Interviewer: What surface does this nanobody cover on its target, an HPt domain-containing protein from Oceanospirillaceae?

Designer: A mostly helical face, where leucines, methionines and an isoleucine lie among acidic and small polar residues.

Interviewer: Here are the sequences, each numbered sequentially, with no antibody numbering scheme.

Target: MIDLDSLNMLKDIMEEEFQPLIELYIRDSDRRFPEMRQALQEGDCESVRMTVHSFKGASSNVCAVELAEQAYSVEKMAIAGDTAHLRGAIDELEQSYLRVRQQLNSLL

Starting nanobody: QVQLVESGGGLVQAGGSLRLSCAASGFTFGPILMAWYRQAPGKEREWVAAITYLYGLTRYADSVKGRFTISRDNAKNTVYLQMNSLKPEDTAVYYCNVVGLSRNGRLKEYWGQGTQVTVSA

Structure prediction before any mutation:
């Protein structure tokens, strides 16, 4: 979930640029989950790591701290090559992302 | 500890240019929003320009549009302000401002100590 006070502060500072920031974040993030799943299906844990690393950084930049921390846990699994747990972790991360996505859209 | 170090201020004649730099360090998640503010003696601090760390989206105060350009180098966590066509009314202490996440995950503002810009007629 997002800290709404922090997100409203960002919205107030950025004014008309807040909407483009959020739209770009959502566009990129919507693409990252299919990319991670495809990489995992191919056994490519390094591509999973790189993609979730980018998602982690982007999520912190929209004030989604818990989501970024969850993304970091997935990143650590990818570094370790823990393919047995990665599928489920990516699924859980996406569910968390969808809740954040809904919250972000409510502020546009 | 988050630290902000400004540089690049000085004395310049009207019509001249200066480039300010602000190097940021000590962020756990990195910065989110980087900005410049300025304060002339006896006046309130006013916002000048901002840039997002993510995607580099920029915003400018009307008084500086077309003359100032904000940019950043995310690899160095550094924000720049290129100031062209300077006017005496631009004379102020310029402050770097960075918004980022603290160690406990809450949004926090950080301020530099400021750099003096003086524009002579």
């Amino acid at each position: 979930m997002i800290d709404l006070d922090s997100l409203n502060m960002l919205k107030d500072i950025m004014e008309e640029e807040f909407q483009p920031l959020i739209e770009l974040y959502i566009r990129d993030s919507d693409r990252r989950f299919p990319e991670m799943r495809q990489a995992l299906q191919e056994g490519d844990c390094e591509s999973v790591r790189m993609t979730v690393h980018s998602f982690k950084g982007a999520s912190s930049n929209v004030c989604a701290v818990e989501l970024a921390e969850q993304a970091y846990s997935v990143e650590k699994m990818a570094i370790a090559g823990d393919t047995a747990h990665l599928r489920g972790a990516i699924d859980e991360l996406e569910q968390s992302y969808l809740r954040v996505r809904q919250q972000l859209n409510s502020l546009l | 500890q988050v630290q902000l170090v400004e540089s690049g201020g000085g004395l310049v004649q009207a019509g001249g240019s200066l480039r300010l730099s602000c190097a940021a360090s000590g962020f756990t998640f990195g910065p989110i929003l980087m900005a410049w503010y300025r304060q002339a003696p006896g006046k309130e601090r006013e916002w000048v320009a901002a840039i997002t760390y993510l995607y580099g989206l920029t915003r400018y105060a009307d008084s500086v549009k077309g003359r100032f350009t904000i940019s950043r180098d995310n690899a160095k966590n550094t924000v720049y302000l290129q100031m062209n066509s300077l006017k005496p009314e631009d004379t102020a202490v310029y402050y770097c401002n960075v918004v980022g996440l603290s160690r406990n995950g809450r949004l926090k503002e950080y301020w530099g100590q400021g750099t003096q810009v003086t524009v002579s007629a």

What kind of evidence do we have?

Designer: The structures and every shift in binding are computed, with no measurement to confirm them. Each round alters the nanobody and is compared with the working design, the best so far.

Interviewer: What happens with Tyr55→Phe in CDR2?

Designer: Predicted affinity falls. Tyr55 lies against the target's Leu21, Leu24, Tyr25 and Asp28, and hydrogen-bonds to Asp28 and the Leu24 backbone. Phenylalanine keeps the packing but loses those bonds, which suggests that the hydroxyl matters as well as the ring.

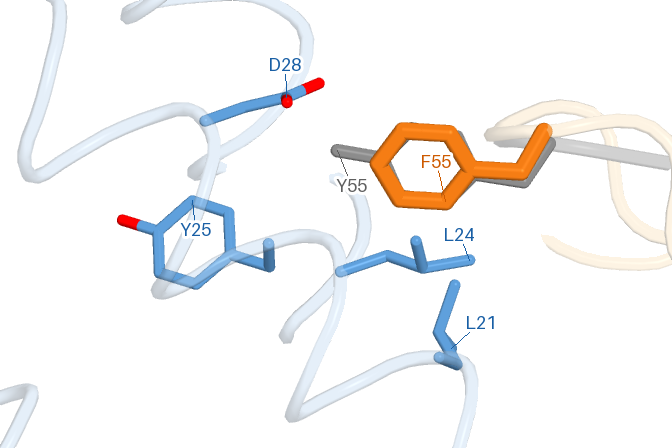
Tyr55→Phe beside the target's Leu21, Leu24, Tyr25 and Asp28, with the old side chain gray, the new one orange and target residues blue. These views use one predicted model apiece and draw its polar contacts as dashes; only those that persist from model to model count as bonds in the text.

Interviewer: And Leu33→Val/Lys108→Tyr, in CDR1 and CDR3?

Designer: The pair is predicted to be tolerated, with no advantage, so the working design stands. Leu33 touches the target's Leu10, Ile13 and Met14, while the shorter valine reaches only Ile13. Position 108 has no lasting contact either way. A new hydrogen bond from the binder's Gly105 backbone to the target's Ser6 may offset the lost packing.

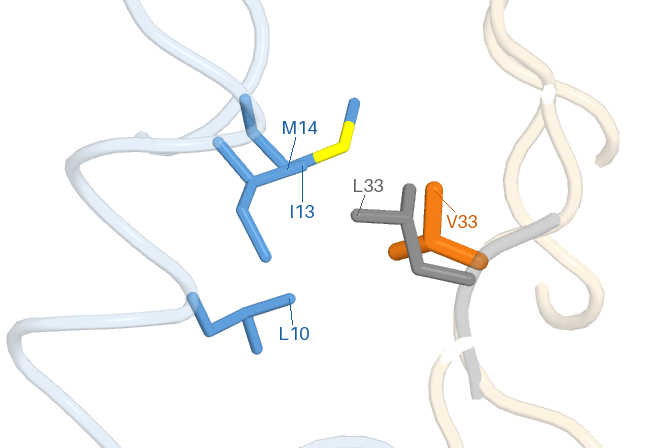
Leu33→Val with the target's Leu10, Ile13 and Met14.

Interviewer: What about Tyr55→Ile?

Designer: A large predicted loss. The variant cannot be placed reliably on the target, so its contacts are uncertain. Isoleucine is hydrophobic, but it presumably can replace neither the flat ring nor the hydroxyl.

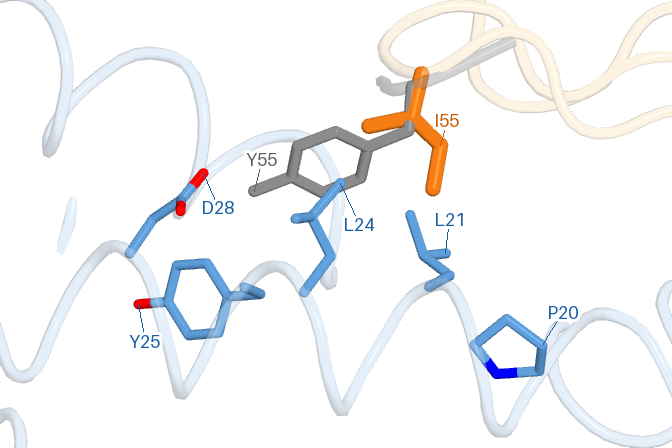
Tyr55→Ile with the target's Pro20, Leu21, Leu24, Tyr25 and Asp28.

Interviewer: How does Phe29→Asn/Arg59→Lys fare?

Designer: Predicted affinity holds about level, and neither is kept. In CDR1, asparagine gives up Phe29's contact with the target's Ser60. In CDR2, lysine loses Arg59's packing and its hydrogen bond to the target's Ile13 backbone, but preserves the salt bridges to Glu15 and Glu16. Positive charge may be what counts most beside that acidic loop.

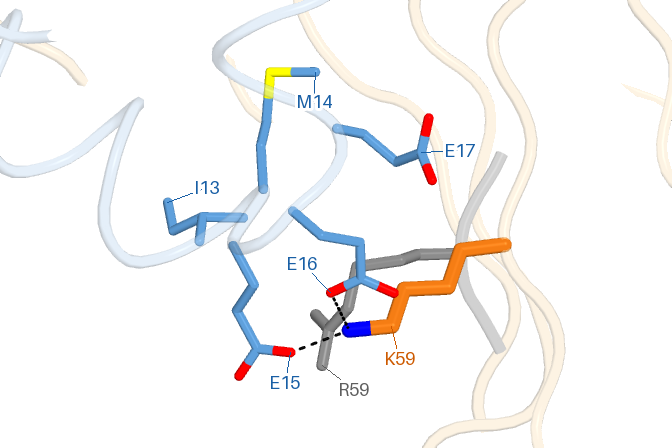
Arg59→Lys with the target's Ile13, Met14, Glu15, Glu16 and Glu17.

Interviewer: What does Leu57→Ala/Thr58→Asp do in CDR2?

Designer: It is predicted to be damaging. Leu57 rests on the target's Pro20 and Leu21, which alanine no longer reaches. Thr58 only grazes the target's Glu17, and aspartate makes no regular contact. The binder's Leu33, Tyr53 and Arg59 also lose some packing. Lost hydrophobic cover or added negative charge could each be responsible.

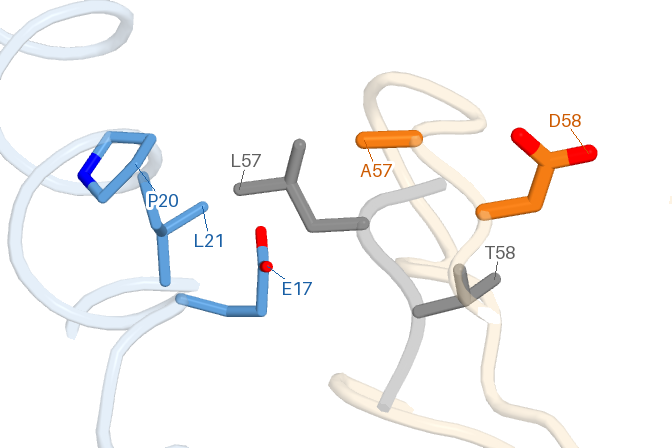
Leu57→Ala/Thr58→Asp with the target's Glu17, Pro20 and Leu21.

Interviewer: And Tyr53→Arg/Leu54→Phe, in the same loop?

Designer: Predicted affinity falls sharply. Arginine scarcely meets the target's Asn61, where Tyr53 packs. Leu54 fits among the target's Leu21, Ala58 and Asn61, whereas phenylalanine leaves Leu21 and extends toward Ser54 and Gly57. The binder's Leu57 gains contact with the target's Leu24, but Tyr55 loses its bond to that residue's backbone. The larger ring may displace the loop, though this pair cannot establish that.

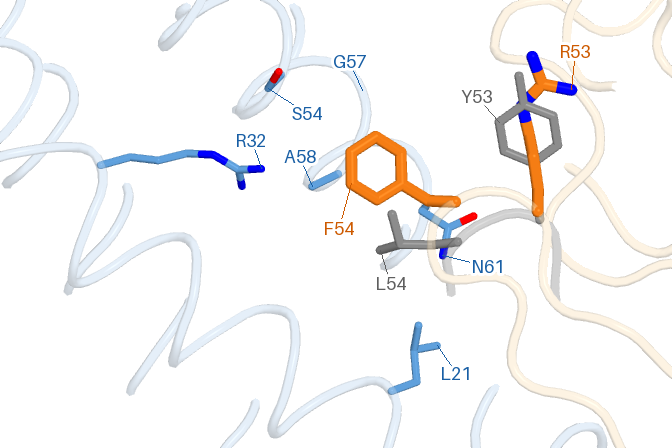
Tyr53→Arg/Leu54→Phe with the target's Leu21, Arg32, Ser54, Gly57, Ala58 and Asn61.

Interviewer: What comes of Leu33→Phe/Tyr55→Ser?

Designer: The predicted loss is large, and no trustworthy binding geometry emerges. Serine has a hydroxyl, but is probably too short to deliver it where tyrosine does, and it lacks the ring. Extra bulk at position 33 could also contribute.

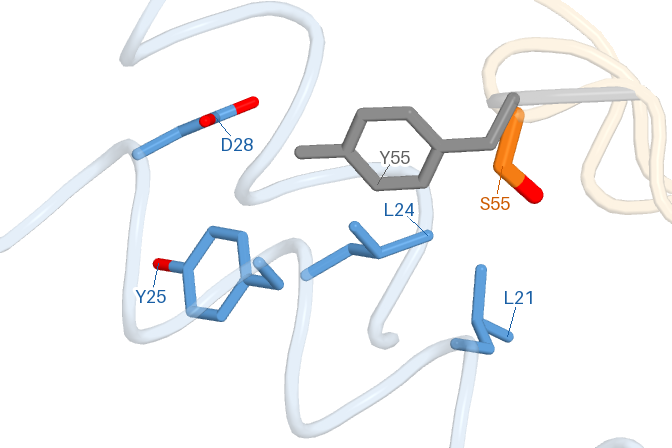
Tyr55→Ser, with the variant laid onto the earlier design's pose, beside the target's Leu21, Leu24, Tyr25 and Asp28.

Interviewer: How about Ser102→Asp in CDR3?

Designer: It is predicted to be advantageous and enters the working design. Neither side chain keeps in touch with the target. Elsewhere, the binder's Leu57 and Arg59 gain packing against the target's Leu24 and Glu16 respectively, while the binder's Thr52, Tyr53 and Leu101 lose some. These contacts offer no clear explanation.

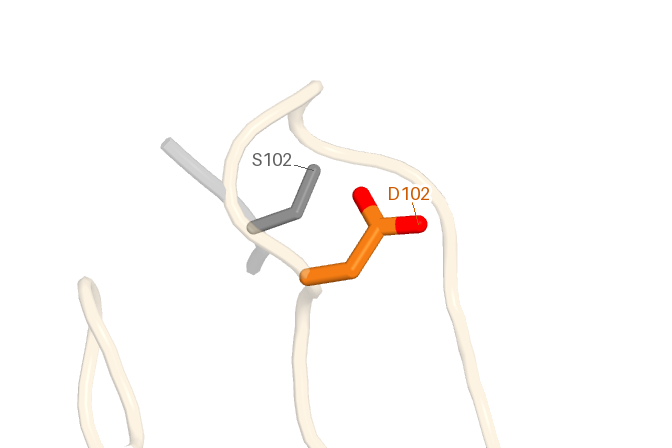
Ser102→Asp, with no target residue close enough to be drawn.

Interviewer: And Arg106→Lys/Glu109→Gln, also in CDR3?

Designer: Predicted affinity rises, and both are carried forward. In the working design, Arg106 only brushes the target's Ser6, and Glu109 its Ile13. Lysine packs against the target's Asp3 and forms a salt bridge with it, while glutamine settles onto Ile13. A neutral amide plausibly suits that hydrophobic neighbor better than a charge does, but the credit cannot be divided.

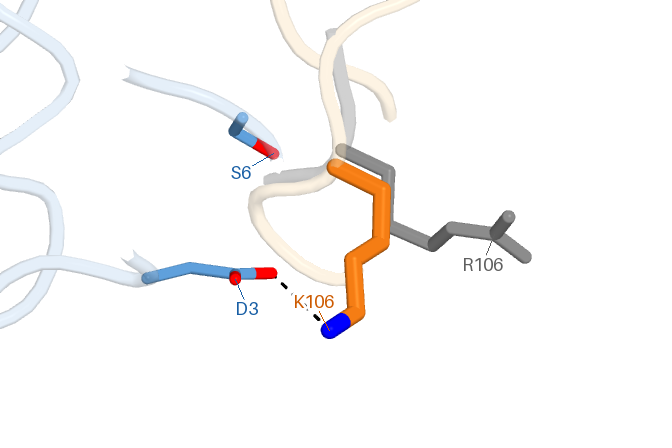
Arg106→Lys with the target's Asp3 and Ser6.

Interviewer: What is the result of Arg59→Leu?

Designer: A predicted loss. At this stage Arg59 forms a salt bridge with the target's Glu15 and lies against Glu17. Leucine retains only the Glu17 contact. Since lysine is tolerated in the earlier pair, the missing charge is the likely cause.

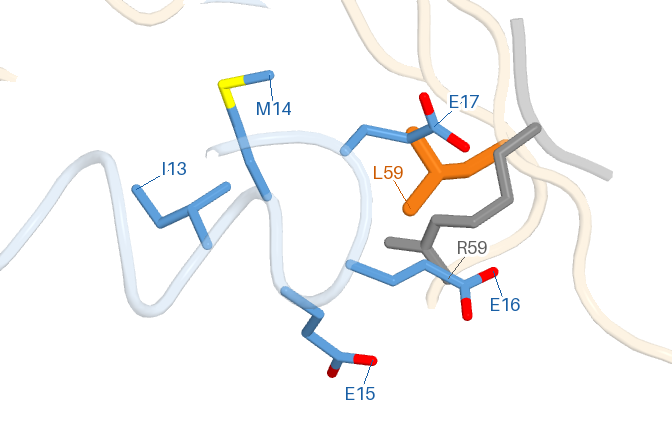
Arg59→Leu with the target's Ile13, Met14, Glu15, Glu16 and Glu17.

Interviewer: What about Phe29→Trp/Leu107→Met, in CDR1 and CDR3?

Designer: Together they are predicted to be damaging. Tryptophan stays on the target's Ser60 but trades Val65 for Ala68 and Glu69. Methionine keeps Leu107's packing on the target's Ser6 and Met9, but loses Leu10 and the backbone hydrogen bond to Ser6. The binder's Leu33 and Thr52 gain contacts while Val99, Leu101 and Lys106 lose some, so CDR3 may sit less snugly.

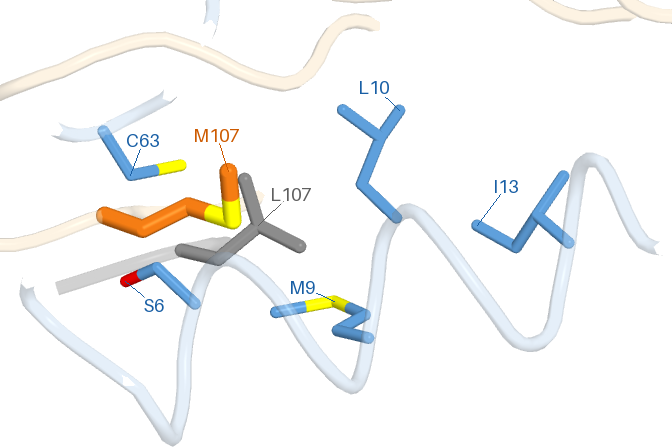
Leu107→Met with the target's Ser6, Met9, Leu10, Ile13 and Cys63.

Interviewer: And Tyr53→Phe/Arg59→Glu?

Designer: Predicted affinity drops. Phenylalanine has only a glancing contact with the target's Asn61, where Tyr53 packs. Glutamate gains a backbone hydrogen bond to the target's Glu17, but forfeits the Glu15 salt bridge and brings negative charge close to Glu16 and Glu17. Repulsion is a reasonable suspect.

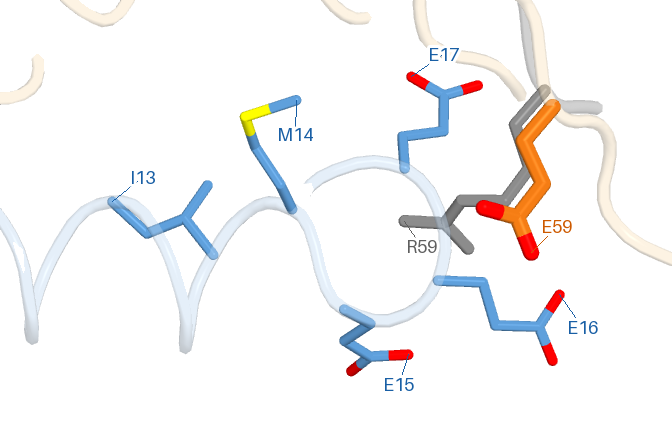
Arg59→Glu with the target's Ile13, Met14, Glu15, Glu16 and Glu17.

Interviewer: How does Phe29→Ser/Arg59→Thr turn out?

Designer: It brings a predicted loss. Serine gives up Phe29's contacts with the target's Ser60 and Val65, and the binder's Leu101 comes off the target's Cys63. Threonine touches the target's Glu17 but cannot form the Glu15 salt bridge. A small polar residue at 29 is tolerated alongside Lys59, so I suspect the lost charge more.

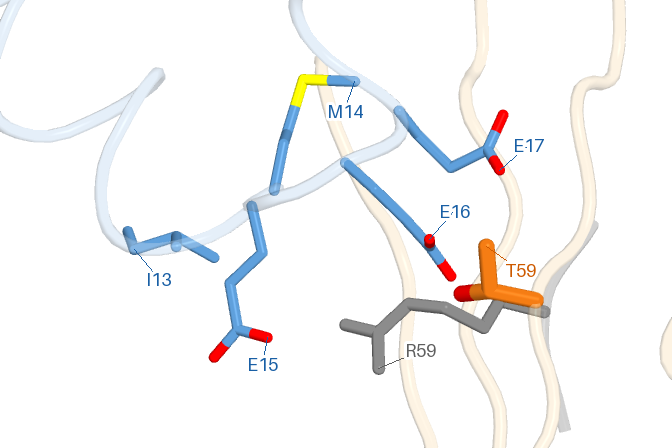
Arg59→Thr with the target's Ile13, Met14, Glu15, Glu16 and Glu17.

Interviewer: What does Lys108→Arg change?

Designer: Predicted affinity is essentially unchanged, and the lysine stays. Neither residue engages the target consistently, so exchanging one positive side chain for another probably has little to act on.

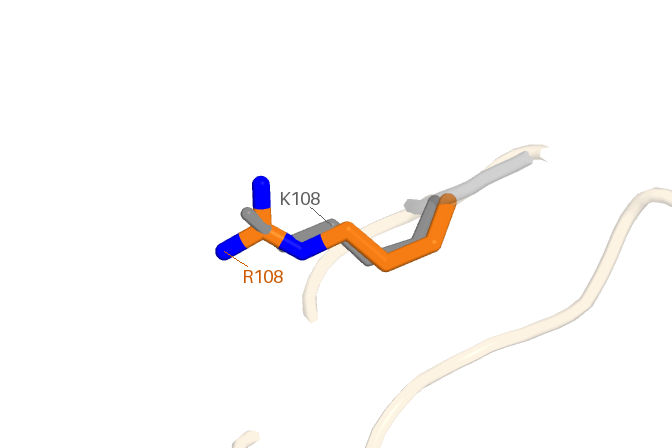
Lys108→Arg, with no target residue near enough to be drawn.

Interviewer: And Leu54→Tyr/Lys106→Tyr?

Designer: That pair is predicted to be severely damaging. Tyr54 hydrogen-bonds to the target's Arg32 and touches Gly57, Ala58 and Asn61, but abandons Leu21. The binder's Tyr55 again loses its bond to the target's Leu24 backbone. Tyr106 still lies against the target's Asp3, without the salt bridge. The new hydrogen bond apparently cannot make up for these losses.

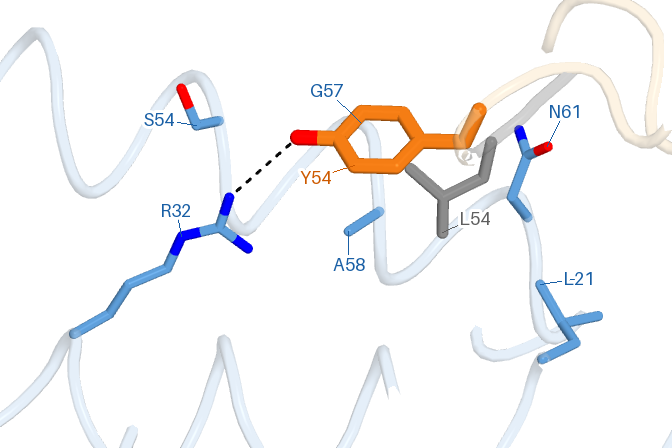
Leu54→Tyr with the target's Leu21, Arg32, Ser54, Gly57, Ala58 and Asn61.

Interviewer: What does Leu54→Phe do alone?

Designer: Predicted affinity falls steeply, so this replacement needs no partner to do harm. The ring touches the target's Ser54, Gly57, Ala58 and Asn61, and its backbone bonds to Asn61. The binder's Gln109 also picks up the target's Met9. Yet the contact with the target's Leu21 disappears, as does Tyr55's bond to the Leu24 backbone. Those particular interactions seem to outweigh the added ones.

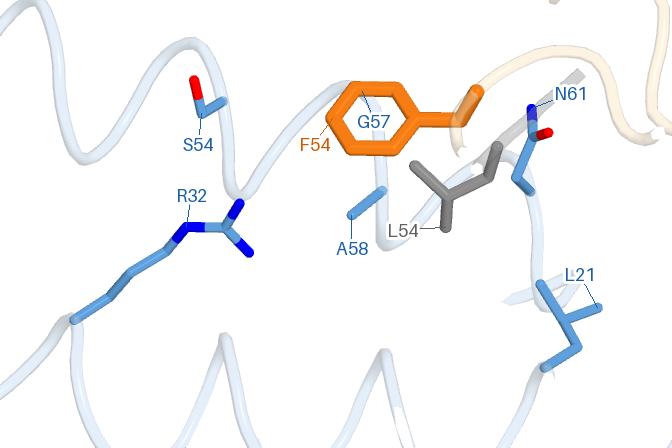
Leu54→Phe with the target's Leu21, Arg32, Ser54, Gly57, Ala58 and Asn61.

Interviewer: What about Leu54→Val/Arg59→Val?

Designer: A large predicted loss. Val54 keeps the target's Ala58 and Asn61, adding a backbone bond to Asn61, but misses Leu21. Val59 touches the target's Met14 and Glu17 with no salt bridge. Packing shifts elsewhere, and the binder's Tyr55 once more loses its bond to the target's Leu24. Both replacements may contribute, but smaller and larger residues at 54 disturb the same contacts, suggesting that leucine's shape is what fits.

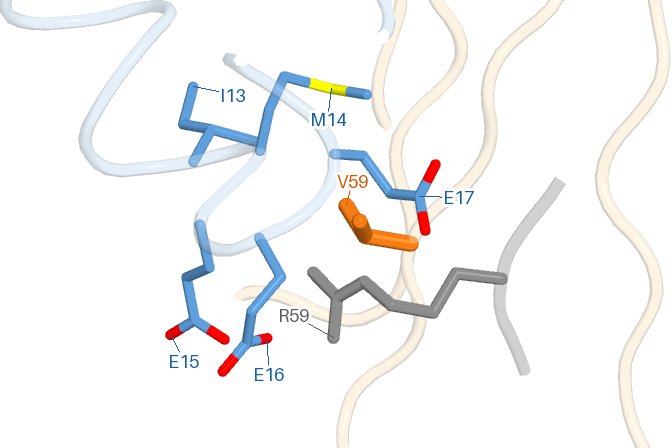
Arg59→Val with the target's Ile13, Met14, Glu15, Glu16 and Glu17.

Interviewer: And Phe29→Tyr/Tyr53→Ser?

Designer: A predicted gain, and both join the working design. Tyr29 leaves the target's Ser60, stays on Val65 and hydrogen-bonds to Glu69, something phenylalanine's ring cannot do. Ser53 hardly reaches the target's Asn61, where Tyr53 packs. The binder's Tyr55 also gains a bond to the target's Tyr25 backbone. The new hydrogen bonds may explain the result, though neither replacement is tried alone.

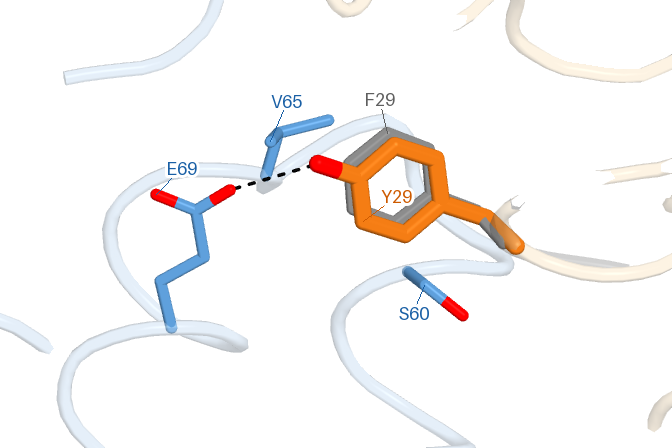
Phe29→Tyr with the target's Ser60, Val65 and Glu69.

Interviewer: Which design comes out best overall?

Designer: The one carrying Phe29→Tyr/Tyr53→Ser/Ser102→Asp/Arg106→Lys/Glu109→Gln. Its predicted affinity is far above the starting design's, and its interface is modelled with confidence.

Final nanobody: QVQLVESGGGLVQAGGSLRLSCAASGFTYGPILMAWYRQAPGKEREWVAAITSLYGLTRYADSVKGRFTISRDNAKNTVYLQMNSLKPEDTAVYYCNVVGLDRNGKLKQYWGQGTQVTVSA

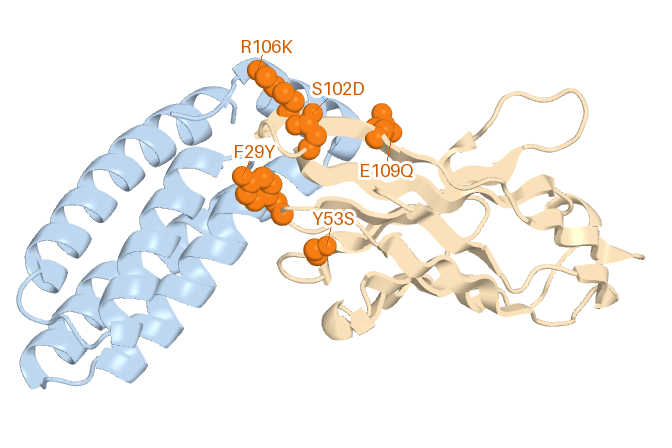
The whole final complex, with the target pale blue, the binder pale orange and side chains that differ from the start as orange spheres.

Interviewer: So what does this target want from a binder?

Designer: The predictions most clearly favor a CDR2 with leucine at 54, reaching the target's Leu21, and tyrosine at 55, combining ring packing with hydrogen bonds to Asp28 and the nearby backbone. They also favor a positive side chain at 59, facing the target's acidic loop around Glu15.

The evidence from paired replacements is less direct. It favors the binder's Leu57 over the target's Pro20 and Leu21, and Tyr29 within reach of the target's Glu69. In CDR3, it favors Lys106 by the target's Asp3, Leu107 against its Met9 and Leu10, and Gln109 on its Ile13. The binder's Asp102 is favored on its own, for unclear reasons, while position 108 appears permissive.

The predictions argue against resizing Leu54, removing Tyr55's ring or hydroxyl, and putting a neutral or acidic residue at 59.